# Editing an antibody Fv against a dihydroneopterin aldolase/epimerase domain

An arginine on one of the target's helices lay within reach of three loops of the starting antibody, in a site that mixed charged side chains with a hydrophobic patch. The target was a bacterial dihydroneopterin aldolase/epimerase domain-containing protein. Every structure here, and every gain, loss or neutral result, was computed rather than measured.

Target sequence: MRILIEDLTFETILGILPHERTTPQRIRIDCAINYVYSDEQFINYADVASEIVRIMNDARFELIETALNVLASALKERFPLIDGLDLSIRKPDILPYCTVGVQQNFSF

Starting Fv: VH: EVQLVESGGGLVQPGGSLRLSCAASGFTGSYILDHWVRQAPGKGLEWVAAINTDNGTTYYADSVKGRFTISADTSKNTAYLQMNSLRAEDTAVYYCSRDSVVKPQPVWGQGTLVTVSS VL: DIQMTQSPSSLSASVGDRVTITCRASQDISKYLAWYQQKPGKAPKLLIYSADKLESGVPSRFSGSRSGTDFTLTISSLQPEDFATYYCQQEWIQPRTFGQGTKVEIK

The predicted pose of the binder on its target:
């Protein structure tokens, strides 16, 4: 089974630039989860989305790459049924003519 | 196993200063958050301050902003709370606690008493 | 800051009673609410995390539930060791604020 969380959008502290360390910016996270579904065990996608938001706000990451690695570890710990994650974090507002971001695929 | 030991409590006059330490032992992981929580005599728990030891980000309760400074020395696995301009209402047992963004269930220390009295 | 409103401030109960304590957050905190037990002179002890998950080593008579921003700690059959003060804490954002506490006393 594959859970899709698309366009998870919120403001948070992310990045290395001086203004990024003090001013929240809008980010967009896409998350796809591979897991083995059963009638007795499932993954609540609302809980996954909430965990992502909590971690991003608590950690105030500098690098997107670090955020992706920490999110993957934390989501696997909280949701052991996860077999794979495809995570992306984008900064839609940091450049005037494009959206930039980093994406990573994780296998467990 | 993670264990936390607070030290540095004592009696101090109003306007005085005191520095609390929280020495941790055991596994720490990454993106550690060290917290200080206080409890005035006969009162409830009040969160005071936190520090992310990976990037140095600090957080303070409004009641202590400008007077208290949280810091960490990662080489000693120790967090500190520098308390300046102390007031009678700062009298409390001060607990440290530790969690991380990966494992958000905190471990607690035993507490250290701070008394601010003439 | 998120205000946590805990009620009642105290209650009296007998061994064997069902006890319910409530906590309301001033805004959405998802499931990020913890329940603590504290006995005099001791550090708080974690009972419930993520609203309804029982911490290891905590008796099954303790349970937590959530409805929106309202959270409930239930002790299904009160035991002598359960006379203590109970606190909720939100763990959604900094500052991680506490409720005012509920003292559970012997009747």
């Amino acid at each position: 089974m594959r859970i899709l969380i698309e366009d998870l959008t919120f403001e948070t502290i992310l990045g290395i630039l001086p203004h990024e360390r003090t001013t929240p910016q809008r980010i967009r996270i896409d998350c796809a989860i591979n897991y083995v579904y059963s009638d007795e065990q499932f993954i609540n996608y609302a809980d996954v989305a909430s965990e992502i938001v909590r971690i991003m706000n608590d950690a105030r990451f500098e690098l997107i790459e670090t955020a992706l690695n920490v999110l993957a570890s934390a989501l696997k710990e909280r949701f052991p049924l996860i077999d794979g994650l495809d995570l992306s974090i984008r900064k839609p507002d940091i450049l005037p003519y494009c959206t930039v971001g980093v994406q990573q695929n994780f296998s467990f | 196993e993670v264990q936390l030991v607070e030290s540095g409590g004592g009696l101090v006059q109003p306007g005085g200063s005191l520095r609390l330490s929280c020495a941790a032992s055991g596994f720490t992981g990454s993106y550690i958050l060290d917290h200080w929580v206080r409890q005035a005599p006969g009162k409830g728990l009040e969160w005071v301050a936190a520090i992310n030891t990976d990037n140095g980000t600090t957080y303070y309760a409004d009641s202590v902003k400008g007077r208290f400074t949280i810091s960490a020395d990662t080489s000693k696995n120790t967090a500190y709370l520098q308390m300046n301009s102390l007031r009678a209402e700062d009298t409390a047992v001060y607990y440290c606690s530790r969690d991380s963004v990966v494992k958000p269930q905190p471990v607690w220390g035993q507490g250290t008493l701070v008394t601010v009295s003439s | 800051d998120i205000q946590m409103t805990q009620s009642p401030s105290s209650l009296s109960a007998s061994v064997g009673d069902r006890v319910t304590i409530t906590c309301r957050a001033s805004q959405d905190i998802s499931k990020y609410l913890a329940w603590y037990q504290q006995k005099p002179g001791k550090a708080p002890k974690l009972l419930i995390y993520s609203a309804d998950k029982l911490e290891s080593g905590v008796p099954s008579r303790f349970s937590g539930s959530r409805s929106g921003t309202d959270f409930t700690l239930t002790i299904s059959s009160l035991q002598p060791e359960d006379f203590a003060t109970y606190y909720c804490q939100q763990e959604w954002i900094q500052p991680r604020t506490f409720g005012q506490g509920t003292k559970v006393e012997i009747k």

H: and L: mark the binder's heavy and light chains, and residues without a prefix belong to the target. Numbering is sequential along each chain. Each variant was made from the current lead, initially the starting Fv, and compared with it.

## H:Y31R + H:T57R

The predicted verdict on H:Y31R + H:T57R was a large loss. In CDR-H1, H:Y31 had covered the largely hydrophobic patch of A59, F61, T66 and V70, while H:T57 in CDR-H2 only grazed R21 and R60. The variant could not be placed reliably. Positive charge plausibly suited neither location.

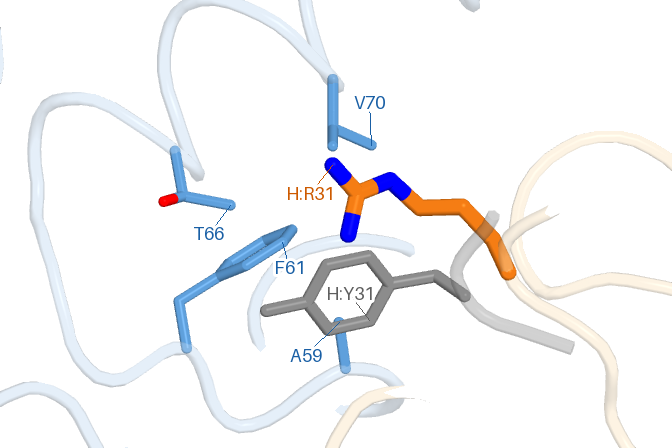
H:Y31R is shown with the old side chain gray, the new one orange, and target residues A59, F61, T66 and V70 blue. Each close-up shows one of several predicted models, with close polar atoms joined by dashes; the discussion ignores those that don't recur across predictions.

## L:S30F

L:S30F appeared to improve modelled binding and became the current lead. This CDR-L1 position traded a hydrogen bond to S50 for packing against it, and L:Y32 picked up a hydrogen bond to S50. The ring probably buried more surface while the target serine kept a polar partner.

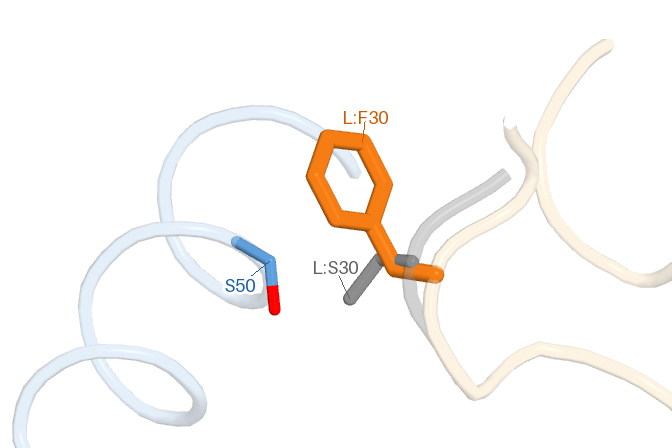
L:S30F is shown beside target S50.

## L:F30I

For L:F30I, the prediction was no effect, and the edit was dropped. Isoleucine rested against S50 as phenylalanine had, suggesting that this contact did not require an aromatic ring.

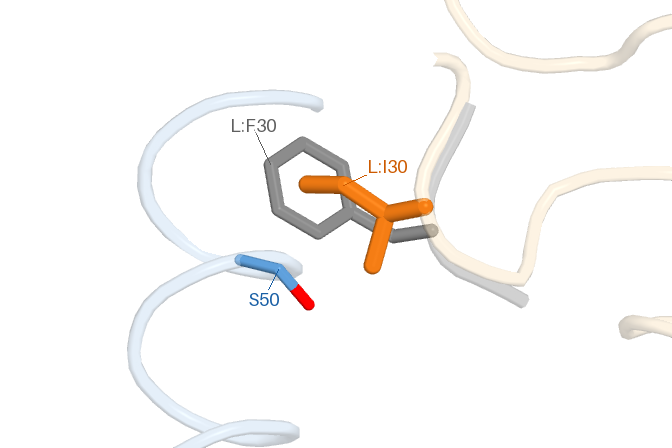
L:F30I is shown beside target S50.

## H:Y59F + L:F30W + L:Y32N

H:Y59F + L:F30W + L:Y32N came out as a predicted loss. L:Y32 had hydrogen-bonded to S50, E51 and R78 and lain against R54, whereas the shorter asparagine only brushed R54. H:F59 still touched R60 but lacked the hydroxyl to bond with it, and L:W30 stayed on S50. The lost hydrogen bonds were a likely cause.

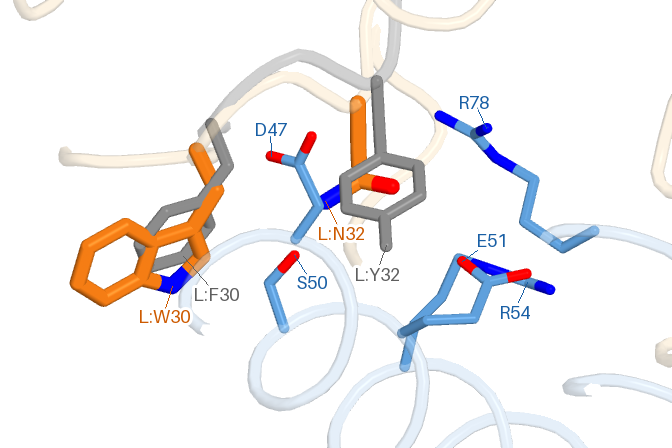
L:Y32N + L:F30W is shown with target D47, S50, E51, R54 and R78.

## L:Q94Y

L:Q94Y appeared to leave computed binding unchanged and was not kept. In CDR-L3, tyrosine leaned on D58, which glutamine had hardly reached. A ring against a carboxylate may have offered little.

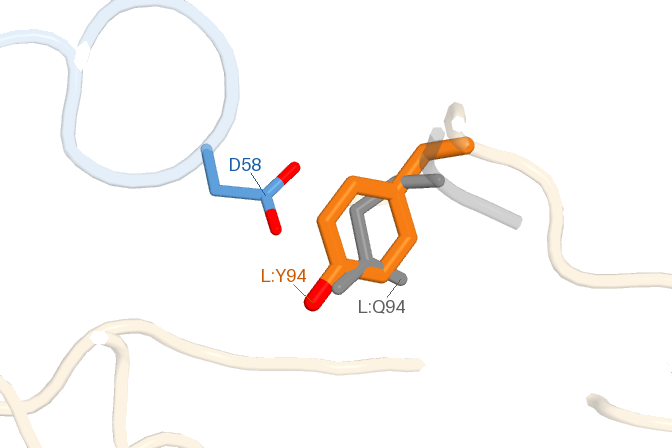
L:Q94Y is shown beside target D58.

## L:S50R + L:R96K

Against this target, L:S50R + L:R96K had no appreciable predicted effect and was set aside. Lysine preserved the CDR-L3 salt bridge to D58, still near the like-charged R54. The new CDR-L2 arginine pressed against R78, where repulsion may have offset the added contact.

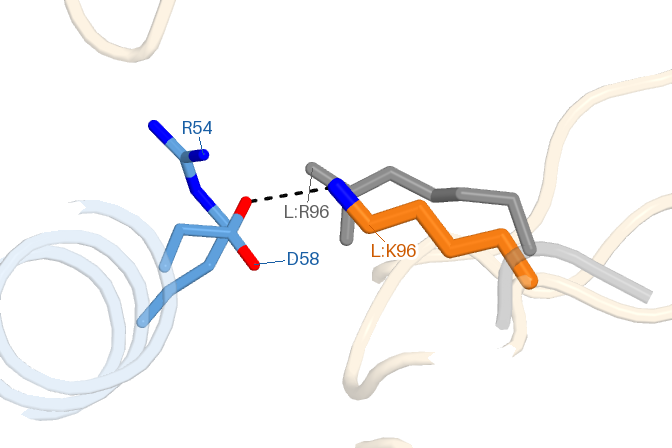
L:R96K is shown with target R54 and D58.

## H:V101D + L:F30L + L:W92F

The computed verdict on H:V101D + L:F30L + L:W92F was a large loss. H:V101 in CDR-H3 had nestled against I55, D58 and A59, its backbone bonded to R54. L:W92 had spanned S50, V53 and R54, and L:F30 had covered S50. No dependable pose emerged, so an acid near D58 and a smaller ring at L:92 were only possible explanations.

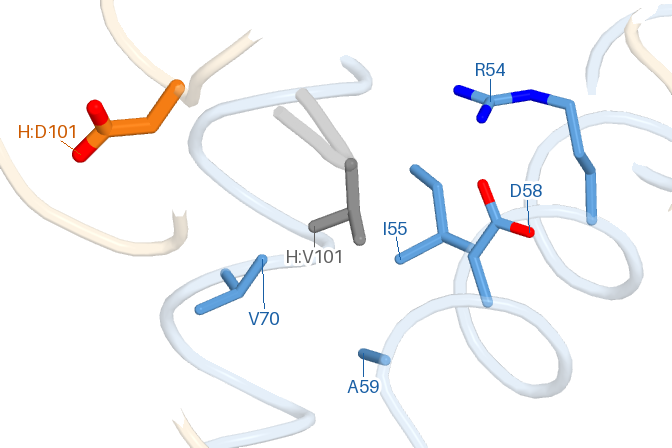
H:V101D is laid onto the earlier design's pose, with target R54, I55, D58, A59 and V70.

## H:V102I

H:V102I seemed to make no difference to predicted binding, and the current lead stayed. The extra carbon extended this CDR-H3 contact from A74 to V70 and E77, but touching more residues brought no evident benefit.

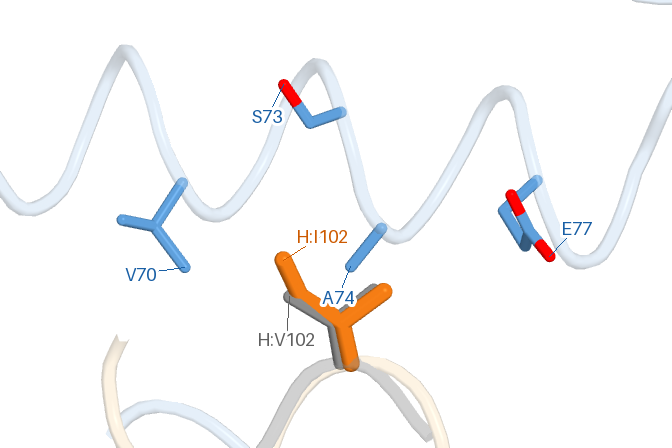
H:V102I is shown with target V70, S73, A74 and E77.

## H:Y31N + H:P104F + L:F30Y

H:Y31N + H:P104F + L:F30Y was predicted to be unfavorable. Asparagine retained only V70 from the patch that H:Y31 had covered, and H:V101 lost its backbone bond to R54. H:F104 reached R78 as well as R54, L:Y30 remained on S50, and other contacts formed nearby. These apparently did not make up for the losses.

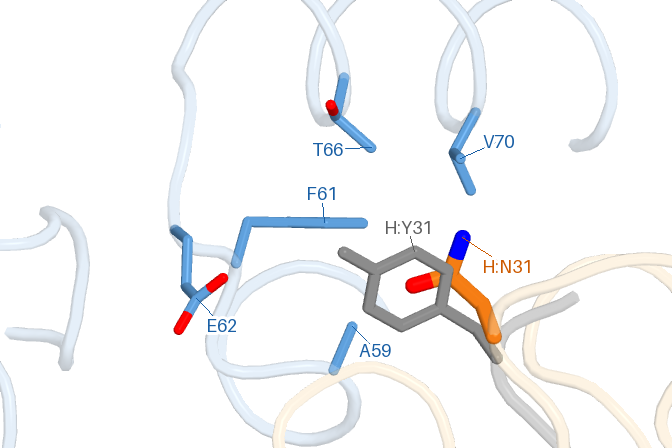
H:Y31N is shown with target A59, F61, E62, T66 and V70.

## L:Y32E + L:R96P

L:Y32E + L:R96P registered a large predicted loss. Glutamate formed salt bridges with R54 and R78, but gave up tyrosine's bonds to S50 and E51 and put negative charge beside E51. Proline removed the bridge to D58 and may also have distorted CDR-L3.

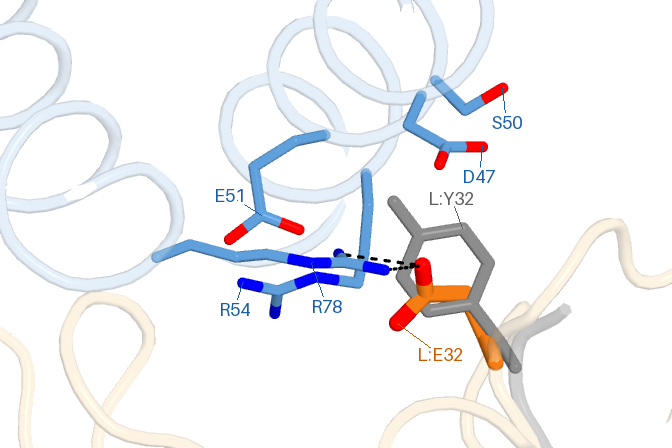
L:Y32E is shown with target D47, S50, E51, R54 and R78.

## L:F30L + L:E91Q + L:W92K

L:F30L + L:E91Q + L:W92K appeared to impair modelled binding severely. Lysine found no stable contact where the broad tryptophan ring had covered S50, V53 and R54, perhaps partly because R54 repelled it. Leucine scarcely reached S50, and L:Y32 lost its bond there. Position L:91 remained marginal to the interface.

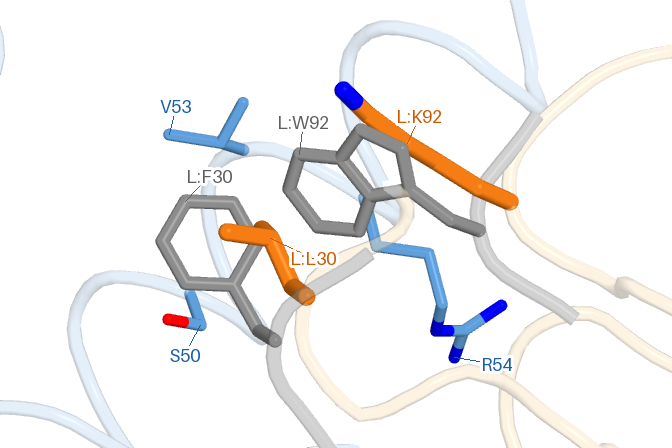
L:W92K + L:F30L is shown with target S50, V53 and R54.

## H:N52V + H:D54E

The prediction for H:N52V + H:D54E was favorable, and both CDR-H2 edits joined the current lead. Valine gave up a hydrogen bond to the A59 backbone, and neither acid at H:54 held a contact. Elsewhere, H:Y59 gained a bond to the N57 backbone and H:V102 reached E77, while H:V101 left D58 and A59. These mixed changes did not clearly explain the gain.

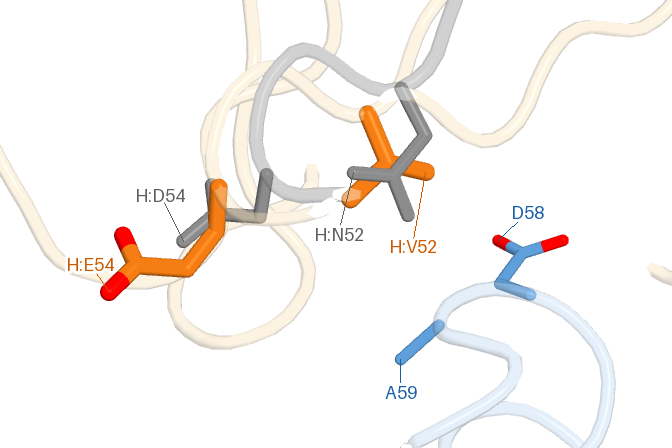
H:N52V + H:D54E is shown with target D58 and A59.

## H:Y59N + H:V101P

The computed verdict on H:Y59N + H:V101P was neutral, and neither edit was kept. Asparagine lost tyrosine's bonds to N57, D58 and R60, and the pose shifted. Proline lay against A74 and E77, its backbone bonded to R78, where valine had engaged R54 and I55. H:Y31 left A59, F61 and T66 for I55, and H:S30 bonded to E77. The new contacts seemingly balanced those lost.

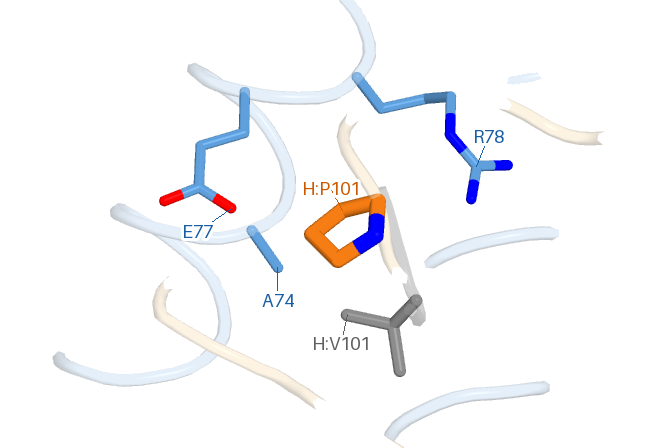
H:V101P is shown with target A74, E77 and R78, the old binder laid onto the new pose.

## H:L33V + L:Y32W + L:R96V

H:L33V + L:Y32W + L:R96V appeared to weaken predicted binding greatly. Tryptophan kept the bond to S50 but merely rested against E51 and R78. Both valines lost touch with D58, ending a faint contact from H:33 and the salt bridge from L:96. The missing polar interactions probably contributed.

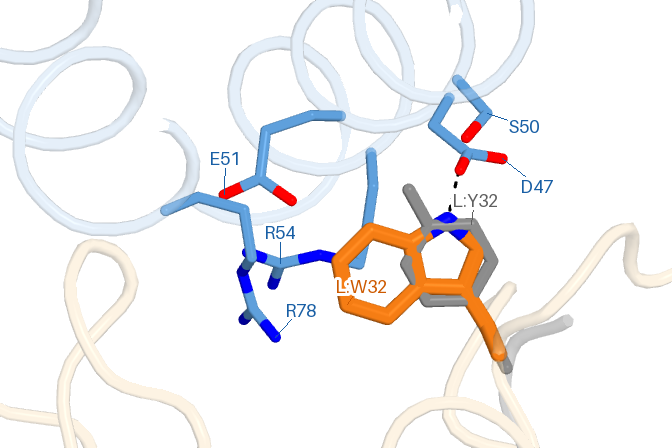
L:Y32W is shown with target D47, S50, E51, R54 and R78.

## L:Y32D

L:Y32D was computed to be unfavorable. Aspartate lost the tyrosine's hydrogen bonds and packing and sat near the like-charged E51. As a lone edit, it gave direct support for the value of tyrosine here.

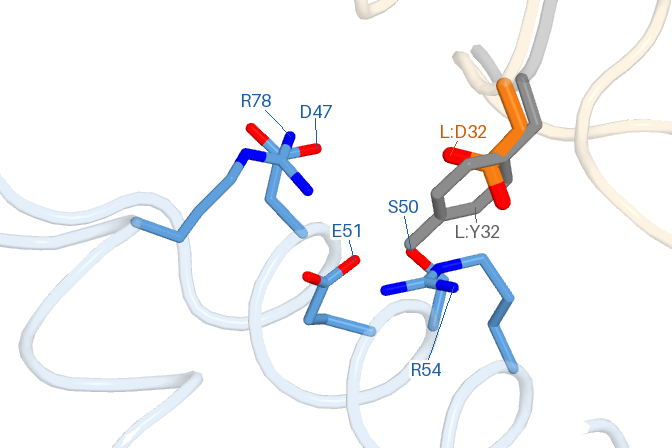
L:Y32D is shown with target D47, S50, E51, R54 and R78.

## H:L33R + H:T57F + L:Y32W

H:L33R + H:T57F + L:Y32W came out as a large predicted loss. Arginine bridged to D58 but approached the positive R54, and phenylalanine took over threonine's contact with R60. Tryptophan again lacked the bonds to E51 and R78. That deficit, with the repulsion, may have outweighed the new salt bridge.

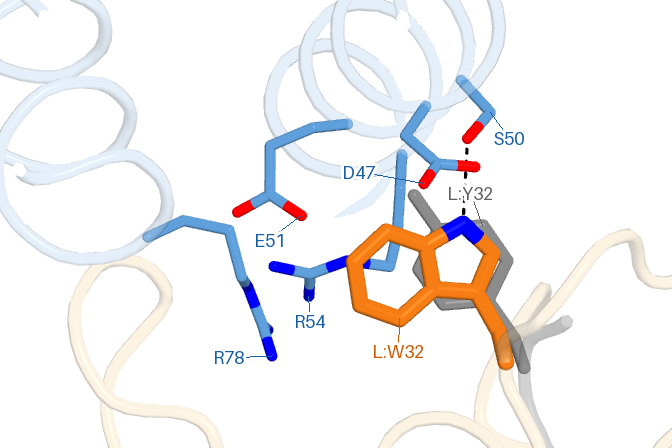
L:Y32W is shown among target D47, S50, E51, R54 and R78.

## H:G29Y + H:V102I + L:Q94M

H:G29Y + H:V102I + L:Q94M appeared to strengthen modelled binding and became the current lead. In CDR-H1, tyrosine lay against E77 and hydrogen-bonded to it, where glycine had held no contact. Isoleucine covered V70, S73 and A74, and methionine only skimmed D58. Since H:V102I alone had been neutral in an earlier lead, H:G29Y was a plausible contributor, though it was never isolated.

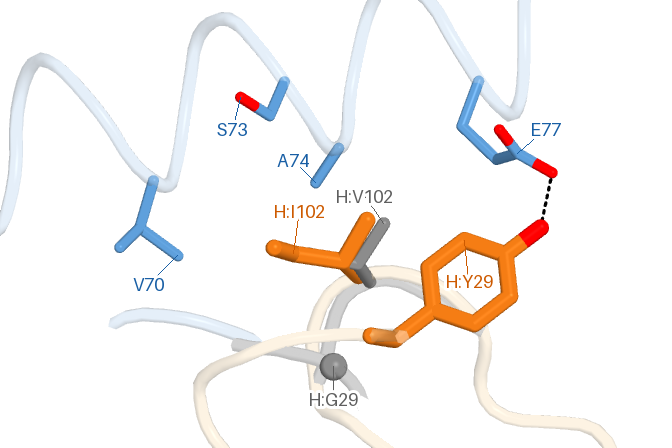
H:V102I + H:G29Y is shown with target V70, S73, A74 and E77.

## H:Y31D + L:R96T

The prediction for H:Y31D + L:R96T was strongly unfavorable. The edits removed both the ring covering the hydrophobic patch and the positive partner of D58, and no trustworthy pose remained. Either loss could have been responsible.

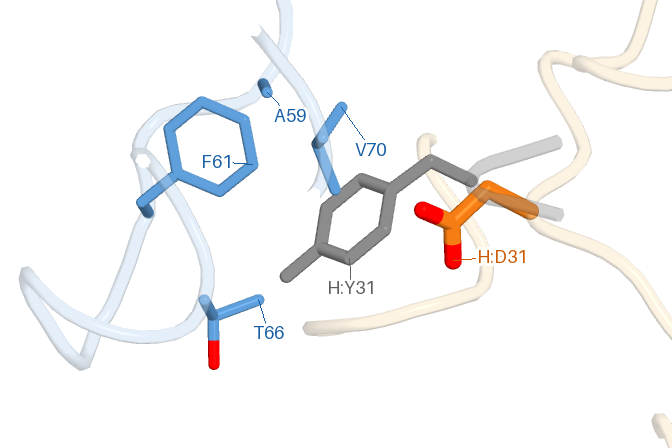
H:Y31D is laid onto the earlier design's pose, with target A59, F61, T66 and V70.

## H:G29Y + H:N52V + H:D54E + H:V102I + L:S30F + L:Q94M

The best design overall carried these six edits. It was predicted to be far better than the starting Fv, with a confidently modelled interface.

Final Fv: VH: EVQLVESGGGLVQPGGSLRLSCAASGFTYSYILDHWVRQAPGKGLEWVAAIVTENGTTYYADSVKGRFTISADTSKNTAYLQMNSLRAEDTAVYYCSRDSVIKPQPVWGQGTLVTVSS VL: DIQMTQSPSSLSASVGDRVTITCRASQDIFKYLAWYQQKPGKAPKLLIYSADKLESGVPSRFSGSRSGTDFTLTISSLQPEDFATYYCQQEWIMPRTFGQGTKVEIK

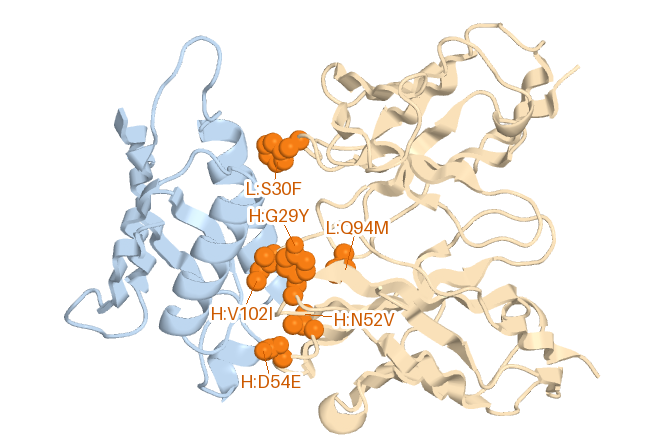
The final complex is shown with the target pale blue, the binder pale orange and the side chains that differ from the start as orange spheres.

## What the predictions favored

The predictions favored an interface carried by aromatic side chains: tyrosine at H:31 over A59, F61, T66 and V70, tyrosine at L:32 bonding to S50, E51 and R78, and tryptophan at L:92 across S50, V53 and R54. D58 appeared to want a positive partner at L:96, either arginine or lysine. Of these positions, only L:32 was edited alone.

Around that core, phenylalanine or isoleucine suited L:30, and valine or isoleucine suited H:102. Tyrosine at H:29 and the pair H:V52 and H:E54 belonged to favorable combinations. The salt bridges from L:K31 to D47 and H:K103 to E77 were present in the final design but untested.

The changes to avoid were replacing the core aromatics, particularly with charged or small polar residues, and removing the charge at L:96. Every variant that did either was predicted to bind worse, even when it gained salt bridges.